# Nanobody mutations at the surface of a dephospho-CoA kinase

The nanobody covered a patch of helices and adjoining loops on the GTP-dependent dephospho-CoA kinase of Methanosarcina mazei. This surface combined hydrophobic side chains, exposed backbone and charged residues. All structures and effects on binding reported here were predicted by computation, not measured.

Target sequence: MSVHIELPRELRPLMKKPLGILYRGKGRDTIEKFAGELSSPTKLISVGDVTTFHLLEAGIIPDICIVDDRTKRKPVSSDVSVRNRDKVYEEVSVDNPAGIITDELIRTLCEAFASEKLLRIFVRGEEDLATLPVILLAPPGSVVLYGQPDEGVVFVEVTEKKKEEIRALFEKLISKNQNNELDKIRRILDGHKDN

Starting nanobody: QVQLVESGGALVQPGGSLRLSCAASGRIDFLLEMRWYRQAPGKEREWVAYITFFGDFSLYEDSVKGRFTISRDDARNTVYLQMNSLKPEDTAVYYCAARVYYGGTSRGYWGQGTQVTVSS

The predicted pose of the binder on its target:
Amino acid sequence: MSVHIELPRELRPLMKKPLGILYRGKGRDTIEKFAGELSSPTKLISVGDVTTFHLLEAGIIPDICIVDDRTKRKPVSSDVSVRNRDKVYEEVSVDNPAGIITDELIRTLCEAFASEKLLRIFVRGEEDLATLPVILLAPPGSVVLYGQPDEGVVFVEVTEKKKEEIRALFEKLISKNQNNELDKIRRILDGHKDN
Amino acid sequence: QVQLVESGGALVQPGGSLRLSCAASGRIDFLLEMRWYRQAPGKEREWVAYITFFGDFSLYEDSVKGRFTISRDDARNTVYLQMNSLKPEDTAVYYCAARVYYGGTSRGYWGQGTQVTVSS
């Protein structure tokens, strides 16, 4: 019964471009390139299993991390310091099948940003497209970190200008999905002033 | 309620050393990442040093690398800045900032600052 947004094939190339500054590299080395730029973000959000793991390994604790649900089944690290960092999160699960953005994901993100809790969001399906609603819903001054496959980590500073860029992309997605229920989703993502 | 209090600022000669402390008190389960900033007269506040949760690694502004060391004592909820080879350019009010985790939430806090003056 959920309302959702599908990524049209013709828009896939637009989603391959980094949404922010790409820091090339692997693992801890990449984290070190941008960690100094994390000068008191309003919120810190990570998207993706690999990026989240390396942040936590380095002792960098996102306010919200969004990861694949299958990570629940993997062994917890034996490193005590990593295990202690994992214990600070409240955990929730959402459905987000591949190639779509669900209403459930958007509502969960709205609640996460309204809270001061540290949240780990487990996604059943794929989390890749979550970066779009994250940027739109995060307070200005936030930072979003996500992995660029085989290249590194993308660092997105959430500004009003960045939000306008992402809204324009999101409007292309909505216009291809001719569904009246999507107007509710548009208002949530555009209109923090309606709430 | 959490309070951060800096101490250890003083007047010292060029080439001298100081150790600043920032003690956190109140409702604290963990101190997450912690930072030092400084503000010289007539200038904007600038980042100085950053230490991650549990101190896995530390980062420094270029002008203080090799001279300043940030460290933390989690048992005492305290962060330190060891400042060696001090220069007149290091004269500033030094502020600590920390993100504090308590009861499932986190918030950022700032201290009120401690004055460091380097002059002959």

Residues were numbered sequentially along each chain, without an antibody scheme. Initially, the binder's CDR2 loop lay against target Ala58, Gly59, Ile61 and Arg85, while CDR3 reached target Asp63, Val88 and Glu116 to Leu118. Each trial was built on and compared with the baseline, the best design up to that point.

## Trial 1: Arg35Gln

Arg35Gln left the score about level and was not kept. In CDR1, arginine had hydrogen-bonded to the backbone of target Leu38, which the shorter glutamine only grazed. New packing elsewhere, including binder Tyr50 on target Ile60, may have compensated.

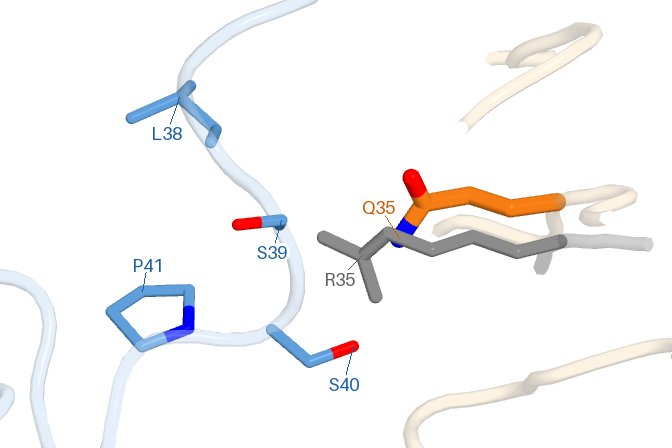
Arg35Gln beside target Leu38 to Pro41, with the old side chain gray, the new one orange and target residues blue. Here and below, any dashes link polar atoms that lie close in one sampled model; the text counts only contacts that most of the models share.

## Trial 2: Asp56Thr and Ser106Ala

Asp56Thr with Ser106Ala was far superior by the score and became the baseline. In CDR2, position 56 exchanged a salt bridge with target Arg85 for a hydrogen bond to the backbone of target Ala58. In CDR3, Ala106 kept the backbone pairing with target Glu116 and added packing on Leu118, a suitable partner for a methyl group. Binder Arg35 and Tyr37 also gained bonds to the target's Ser39 backbone. Neither mutation was tested alone.

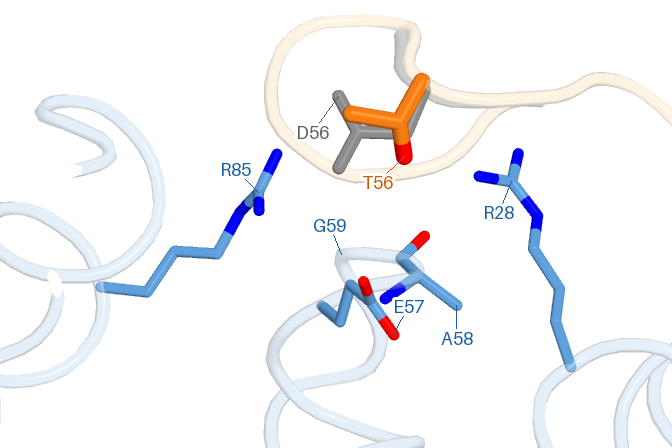
Asp56Thr near target Arg28, Ala58 and Arg85.

## Trial 3: Phe30Leu and Gly104Asn

Combining Phe30Leu and Gly104Asn gave a design inferior by the score, which was dropped. The smaller CDR1 leucine lost most of the packing on target Val88, and CDR3 Asn104 lost glycine's backbone bond with target Leu118. Either loss could have contributed.

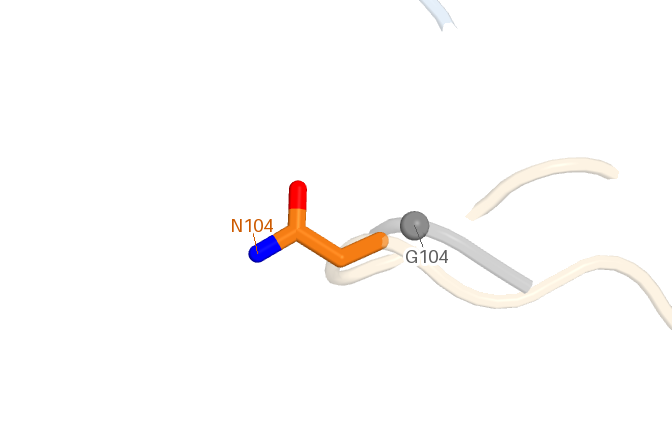
Gly104Asn, with no target residue near enough to be drawn.

## Trial 4: Tyr50Lys, Thr52Asn and Gly104His

Tyr50Lys, Thr52Asn and Gly104His were together far inferior by the score and were discarded. Previously, binder Tyr50 had brushed target Ile60, Thr52 had bonded to the target's Ala58 backbone, and Gly104 had paired with target Leu118. The mutant could not be placed reliably, so no new contacts were available to explain the decline.

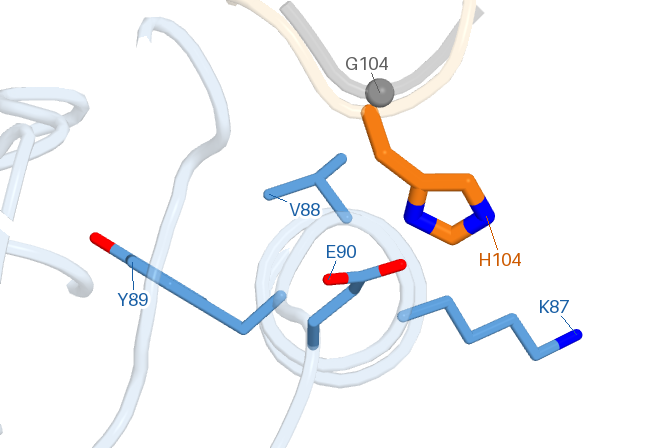
Gly104His with target Lys87 to Glu90.

## Trial 5: Gly104Arg and Arg107Asn

The CDR3 pair Gly104Arg and Arg107Asn proved inferior by the score, and the baseline stood. Arg104 formed a salt bridge with target Glu90 in place of the backbone bond to Leu118, while neutral Asn107 gave up the salt bridge and packing with target Glu116. The new charge pair apparently did not repay those losses.

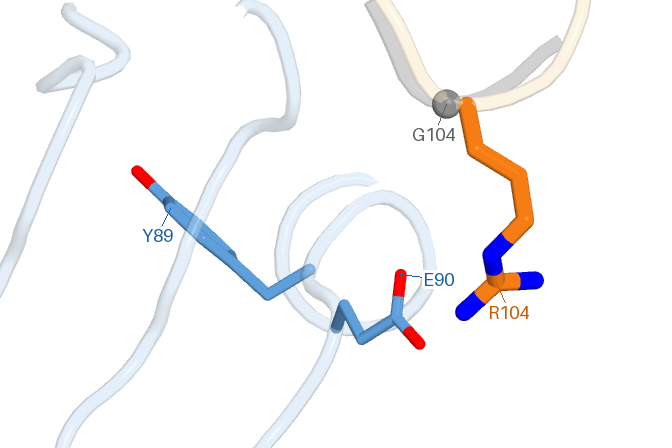
Gly104Arg beside target Tyr89 and Glu90.

## Trial 6: Phe54Leu, Thr56Asp and Tyr101Ala

With Phe54Leu, Thr56Asp and Tyr101Ala, the design was far inferior by the score and was set aside. Binder Phe54 had rested on target Ser81 and Asn84, Thr56 had bonded to target Ala58, and Tyr101 had packed against target Val88 and Leu118. No dependable binding geometry emerged. Removing the tyrosine ring was a plausible cause, but could not be separated from the other changes.

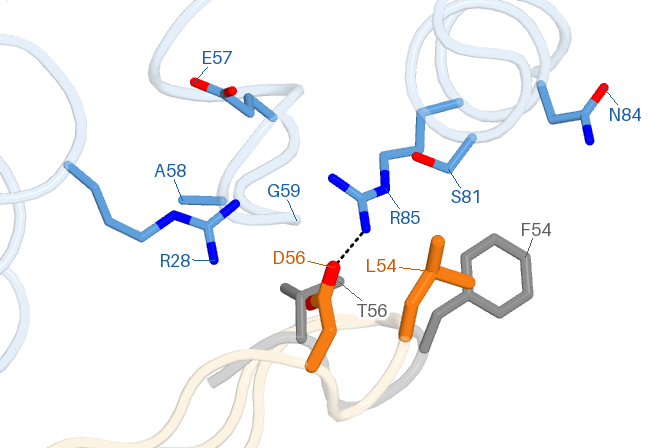
Thr56Asp and Phe54Leu with target Ala58, Ser81, Asn84 and Arg85.

## Trial 7: Thr56Lys

Thr56Lys alone was superior by the score and was carried forward. The bond to the target's Ala58 backbone gave way to a hydrogen bond with target Ser81 and another from the binder backbone to target Arg28. These may have outweighed placing a positive charge near target Arg85 and losing two hydrogen bonds elsewhere.

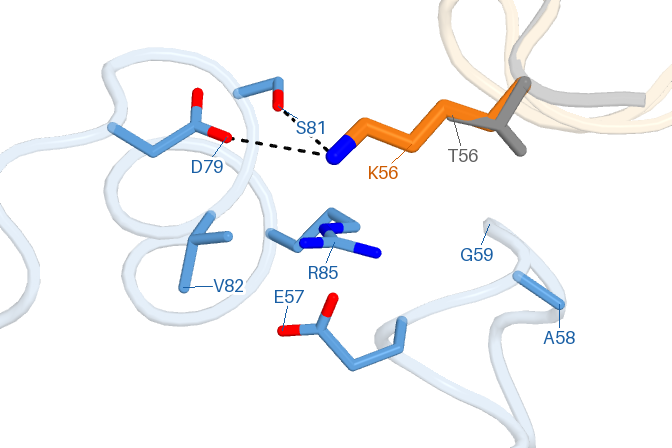
Thr56Lys among target Ala58, Asp79, Ser81 and Arg85.

## Trial 8: Phe30Leu, Thr52Val and Phe54Leu

Phe30Leu, Thr52Val and Phe54Leu produced a new baseline, superior by the score. Binder Leu30 retained packing on target Asn84 but left Val88. Lacking a hydroxyl, Val52 lost the bond to target Ala58 and lay against Gly59 and Ile60. Leu54 exchanged target Ser81 for Ile61 and Arg85, still touching Asn84, and its backbone bonded to Arg85. A closer hydrophobic fit to the two isoleucines may have helped, although credit belonged to the set.

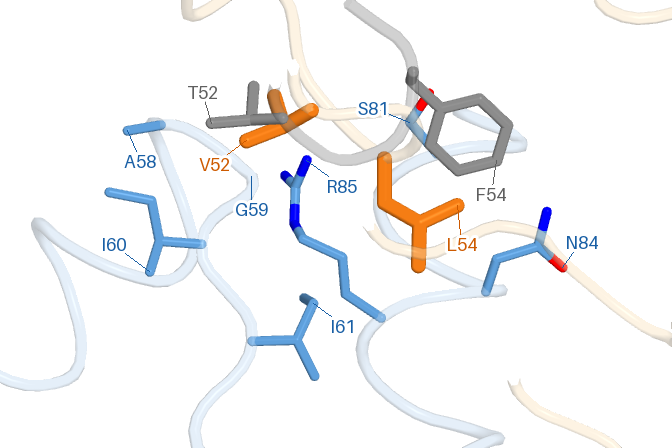
Phe54Leu and Thr52Val against target Ala58 to Ile61, Asn84 and Arg85.

## Trial 9: Leu32Ile

Leu32Ile made no appreciable difference to the score and was not adopted. The CDR1 isoleucine packed against target Ile61, which leucine had only skimmed. Losses elsewhere, including binder Val52 on target Ile60, may have cancelled the gain.

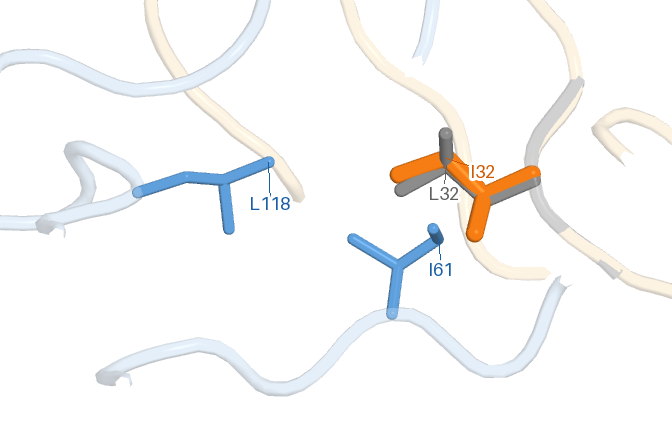
Leu32Ile near target Ile61 and Leu118.

## Trial 10: Val52Thr, Lys56Thr and Thr105Val

Val52Thr, Lys56Thr and Thr105Val were jointly inferior by the score and were not retained. Both new threonines bonded to the backbone of target Ala58, which Lys56 by now scarcely touched. However, position 52 left target Ile60 and position 105 left target Lys117, suggesting that the added hydrogen bonds did not replace lost packing.

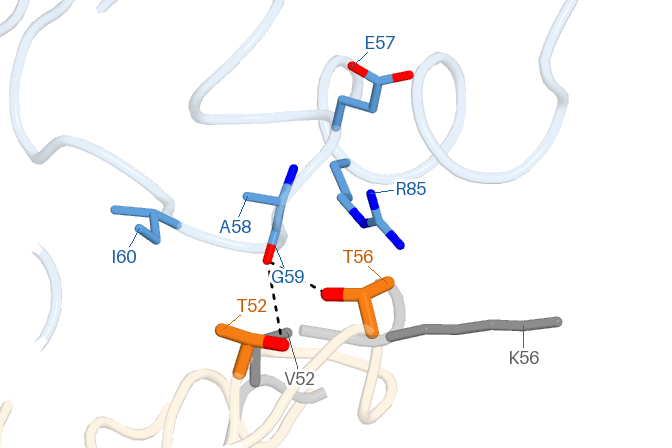
Val52Thr and Lys56Thr beside target Glu57 to Ile60 and Arg85.

## Trial 11: Arg107His

Arg107His was comparable by the score, leaving the baseline unchanged. A hydrogen bond to target Glu116 replaced arginine's salt bridge and packing, so a polar contact seemed sufficient at this CDR3 position.

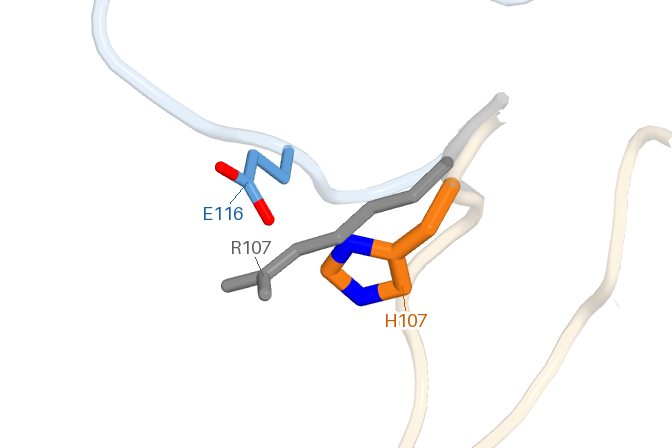
Arg107His beside target Glu116.

## Trial 12: Phe57Leu, Gly104Gln and Thr105Ile

The score hardly moved with Phe57Leu, Gly104Gln and Thr105Ile, and none was kept. Binder Phe57 had spanned target Arg28, Ile31, Glu32, Ala35, Ala58 and Ile60, whereas leucine held only the last two. Gln104 remained marginal to the interface, and Ile105 preserved threonine's packing on target Glu116 and Lys117.

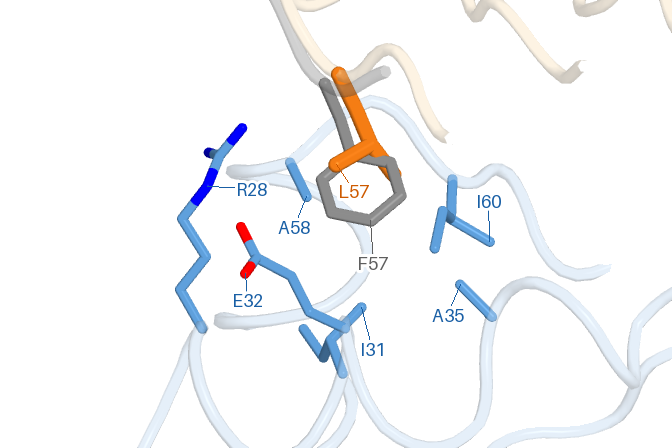
Phe57Leu with target Arg28, Ile31, Glu32, Ala35, Ala58 and Ile60.

## Trial 13: Phe57Leu

Tested alone, Phe57Leu roughly matched the baseline by the score and did not replace it. Leucine packed against target Glu32, Ala58 and Ile60 but lost the backbone pairing with Ala58. A smaller hydrophobic group evidently served about as well as the ring.

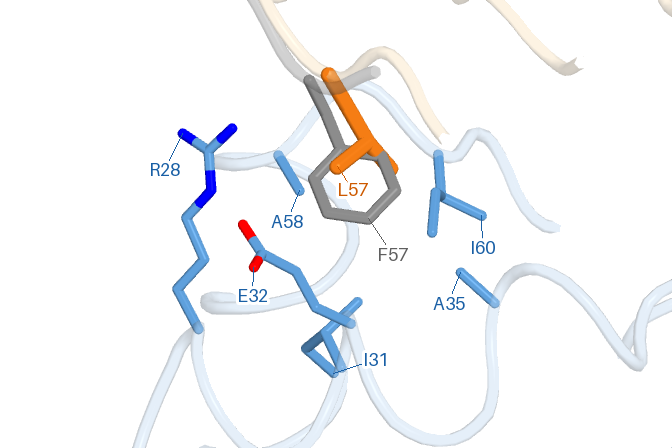
Phe57Leu amid target residues including Glu32, Ala58 and Ile60.

## Trial 14: Val52Thr, Gly104Asn and Thr105Val

A design carrying Val52Thr, Gly104Asn and Thr105Val was inferior by the score and was dropped. Thr52 again traded packing on target Ile60 for a bond to Ala58, Asn104 made little contact, and Val105 lost target Lys117. Binder Trp47 also came off target Gly36, as in trial 10, so reduced packing may have been responsible.

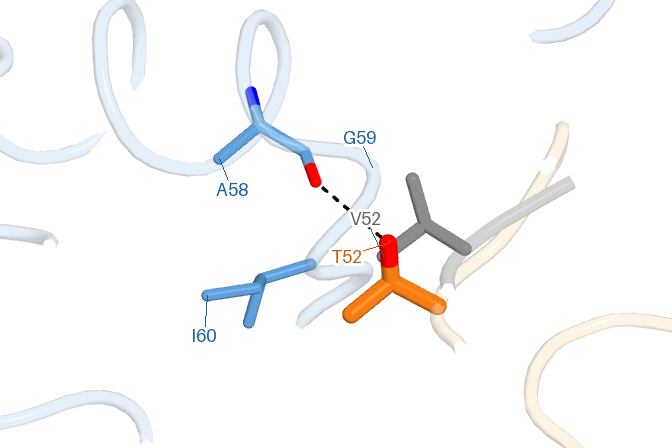
Val52Thr against target Ala58, Gly59 and Ile60.

## Trial 15: Gly104Asp and Thr105Val

Gly104Asp with Thr105Val was about neutral by the score, and the baseline remained. Like glycine, Asp104 only skirted target Glu116 to Leu118, while Val105 kept target Glu116 but lost Lys117. This suggested that Thr105Val alone did not explain the earlier declines.

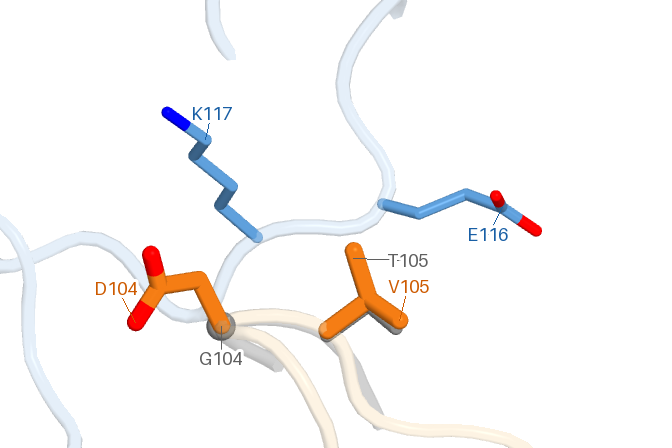
Thr105Val and Gly104Asp near target Glu116 and Lys117.

## Trial 16: Leu54Asn

The single mutation Leu54Asn was far inferior by the score and was rejected. Asparagine contacted and hydrogen-bonded to target Ser81, abandoning leucine's packing on target Ile61, Asn84 and Arg85 and its bond to Arg85. Since the two side chains are similar in size, lost hydrophobic character was the likely cause.

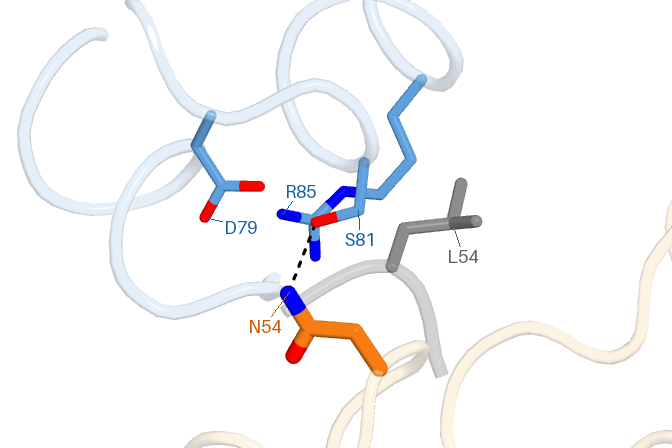
Leu54Asn near target Asp79, Ser81 and Arg85, with the old binder laid onto the new pose.

## Trial 17: Val52Thr and Leu54Phe

Val52Thr and Leu54Phe came out about even by the score and were not carried forward. Thr52 regained its bond to target Ala58, Phe54 packed against target Val80 and Ser81, and binder Phe53 recovered its backbone pairing with target Gly59. CDR2 thus seemed to allow an alternative arrangement, which cautioned against treating Val52 or Leu54 as essential.

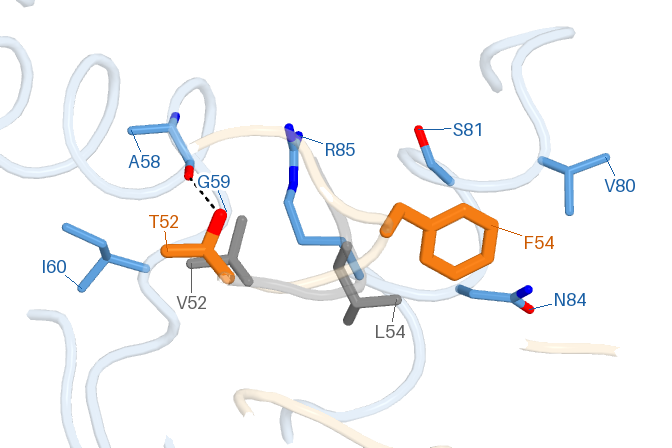
Leu54Phe and Val52Thr with target Ala58 to Ile60, Val80, Ser81 and Arg85.

## The resulting design and the target's preferences

The best design came from trial 8 and was far superior to the start by the score, with a confidently predicted interface. It carried Phe30Leu, Thr52Val, Phe54Leu, Asp56Lys and Ser106Ala.

Final nanobody: QVQLVESGGALVQPGGSLRLSCAASGRIDLLLEMRWYRQAPGKEREWVAYIVFLGKFSLYEDSVKGRFTISRDDARNTVYLQMNSLKPEDTAVYYCAARVYYGGTARGYWGQGTQVTVSS

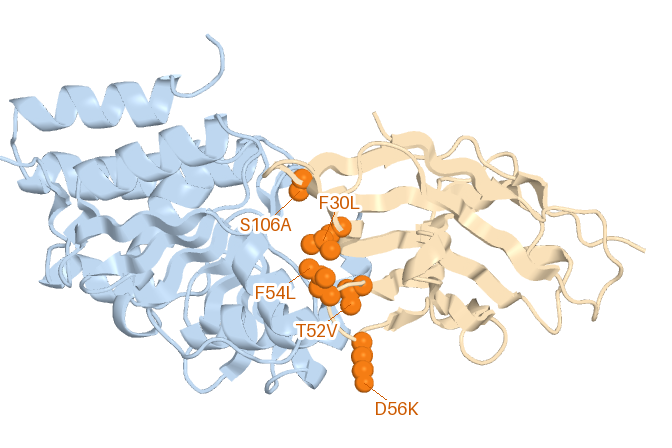
The final complex, with the target pale blue, the binder pale orange and side chains that differ from the start as orange spheres.

The predictions favored a hydrophobic CDR2 over target Ala58 to Ile61 and the neighboring helices. Binder positions 54 and 57 accepted leucine or phenylalanine. Position 52 suited valine, with threonine comparable when paired with Phe54. At position 56, lysine was preferred to threonine. Alongside, binder Arg35, Tyr37 and Trp47 supplied hydrogen bonds to the target stretch from Ala35 to Ser40.

In CDR3, the favored design paired Arg99 with target Asp63, set Tyr101 against target Val88 and Leu118, and joined the backbone of a small Ala106 to target Glu116, although these positions were never varied alone. Arginine or histidine at 107 provided a polar partner for that glutamate.

The predictions argued most clearly against polar asparagine at binder position 54. Less specifically, they disfavored combinations that removed Tyr50 or Tyr101, or gave up the bond from position 107 to target Glu116.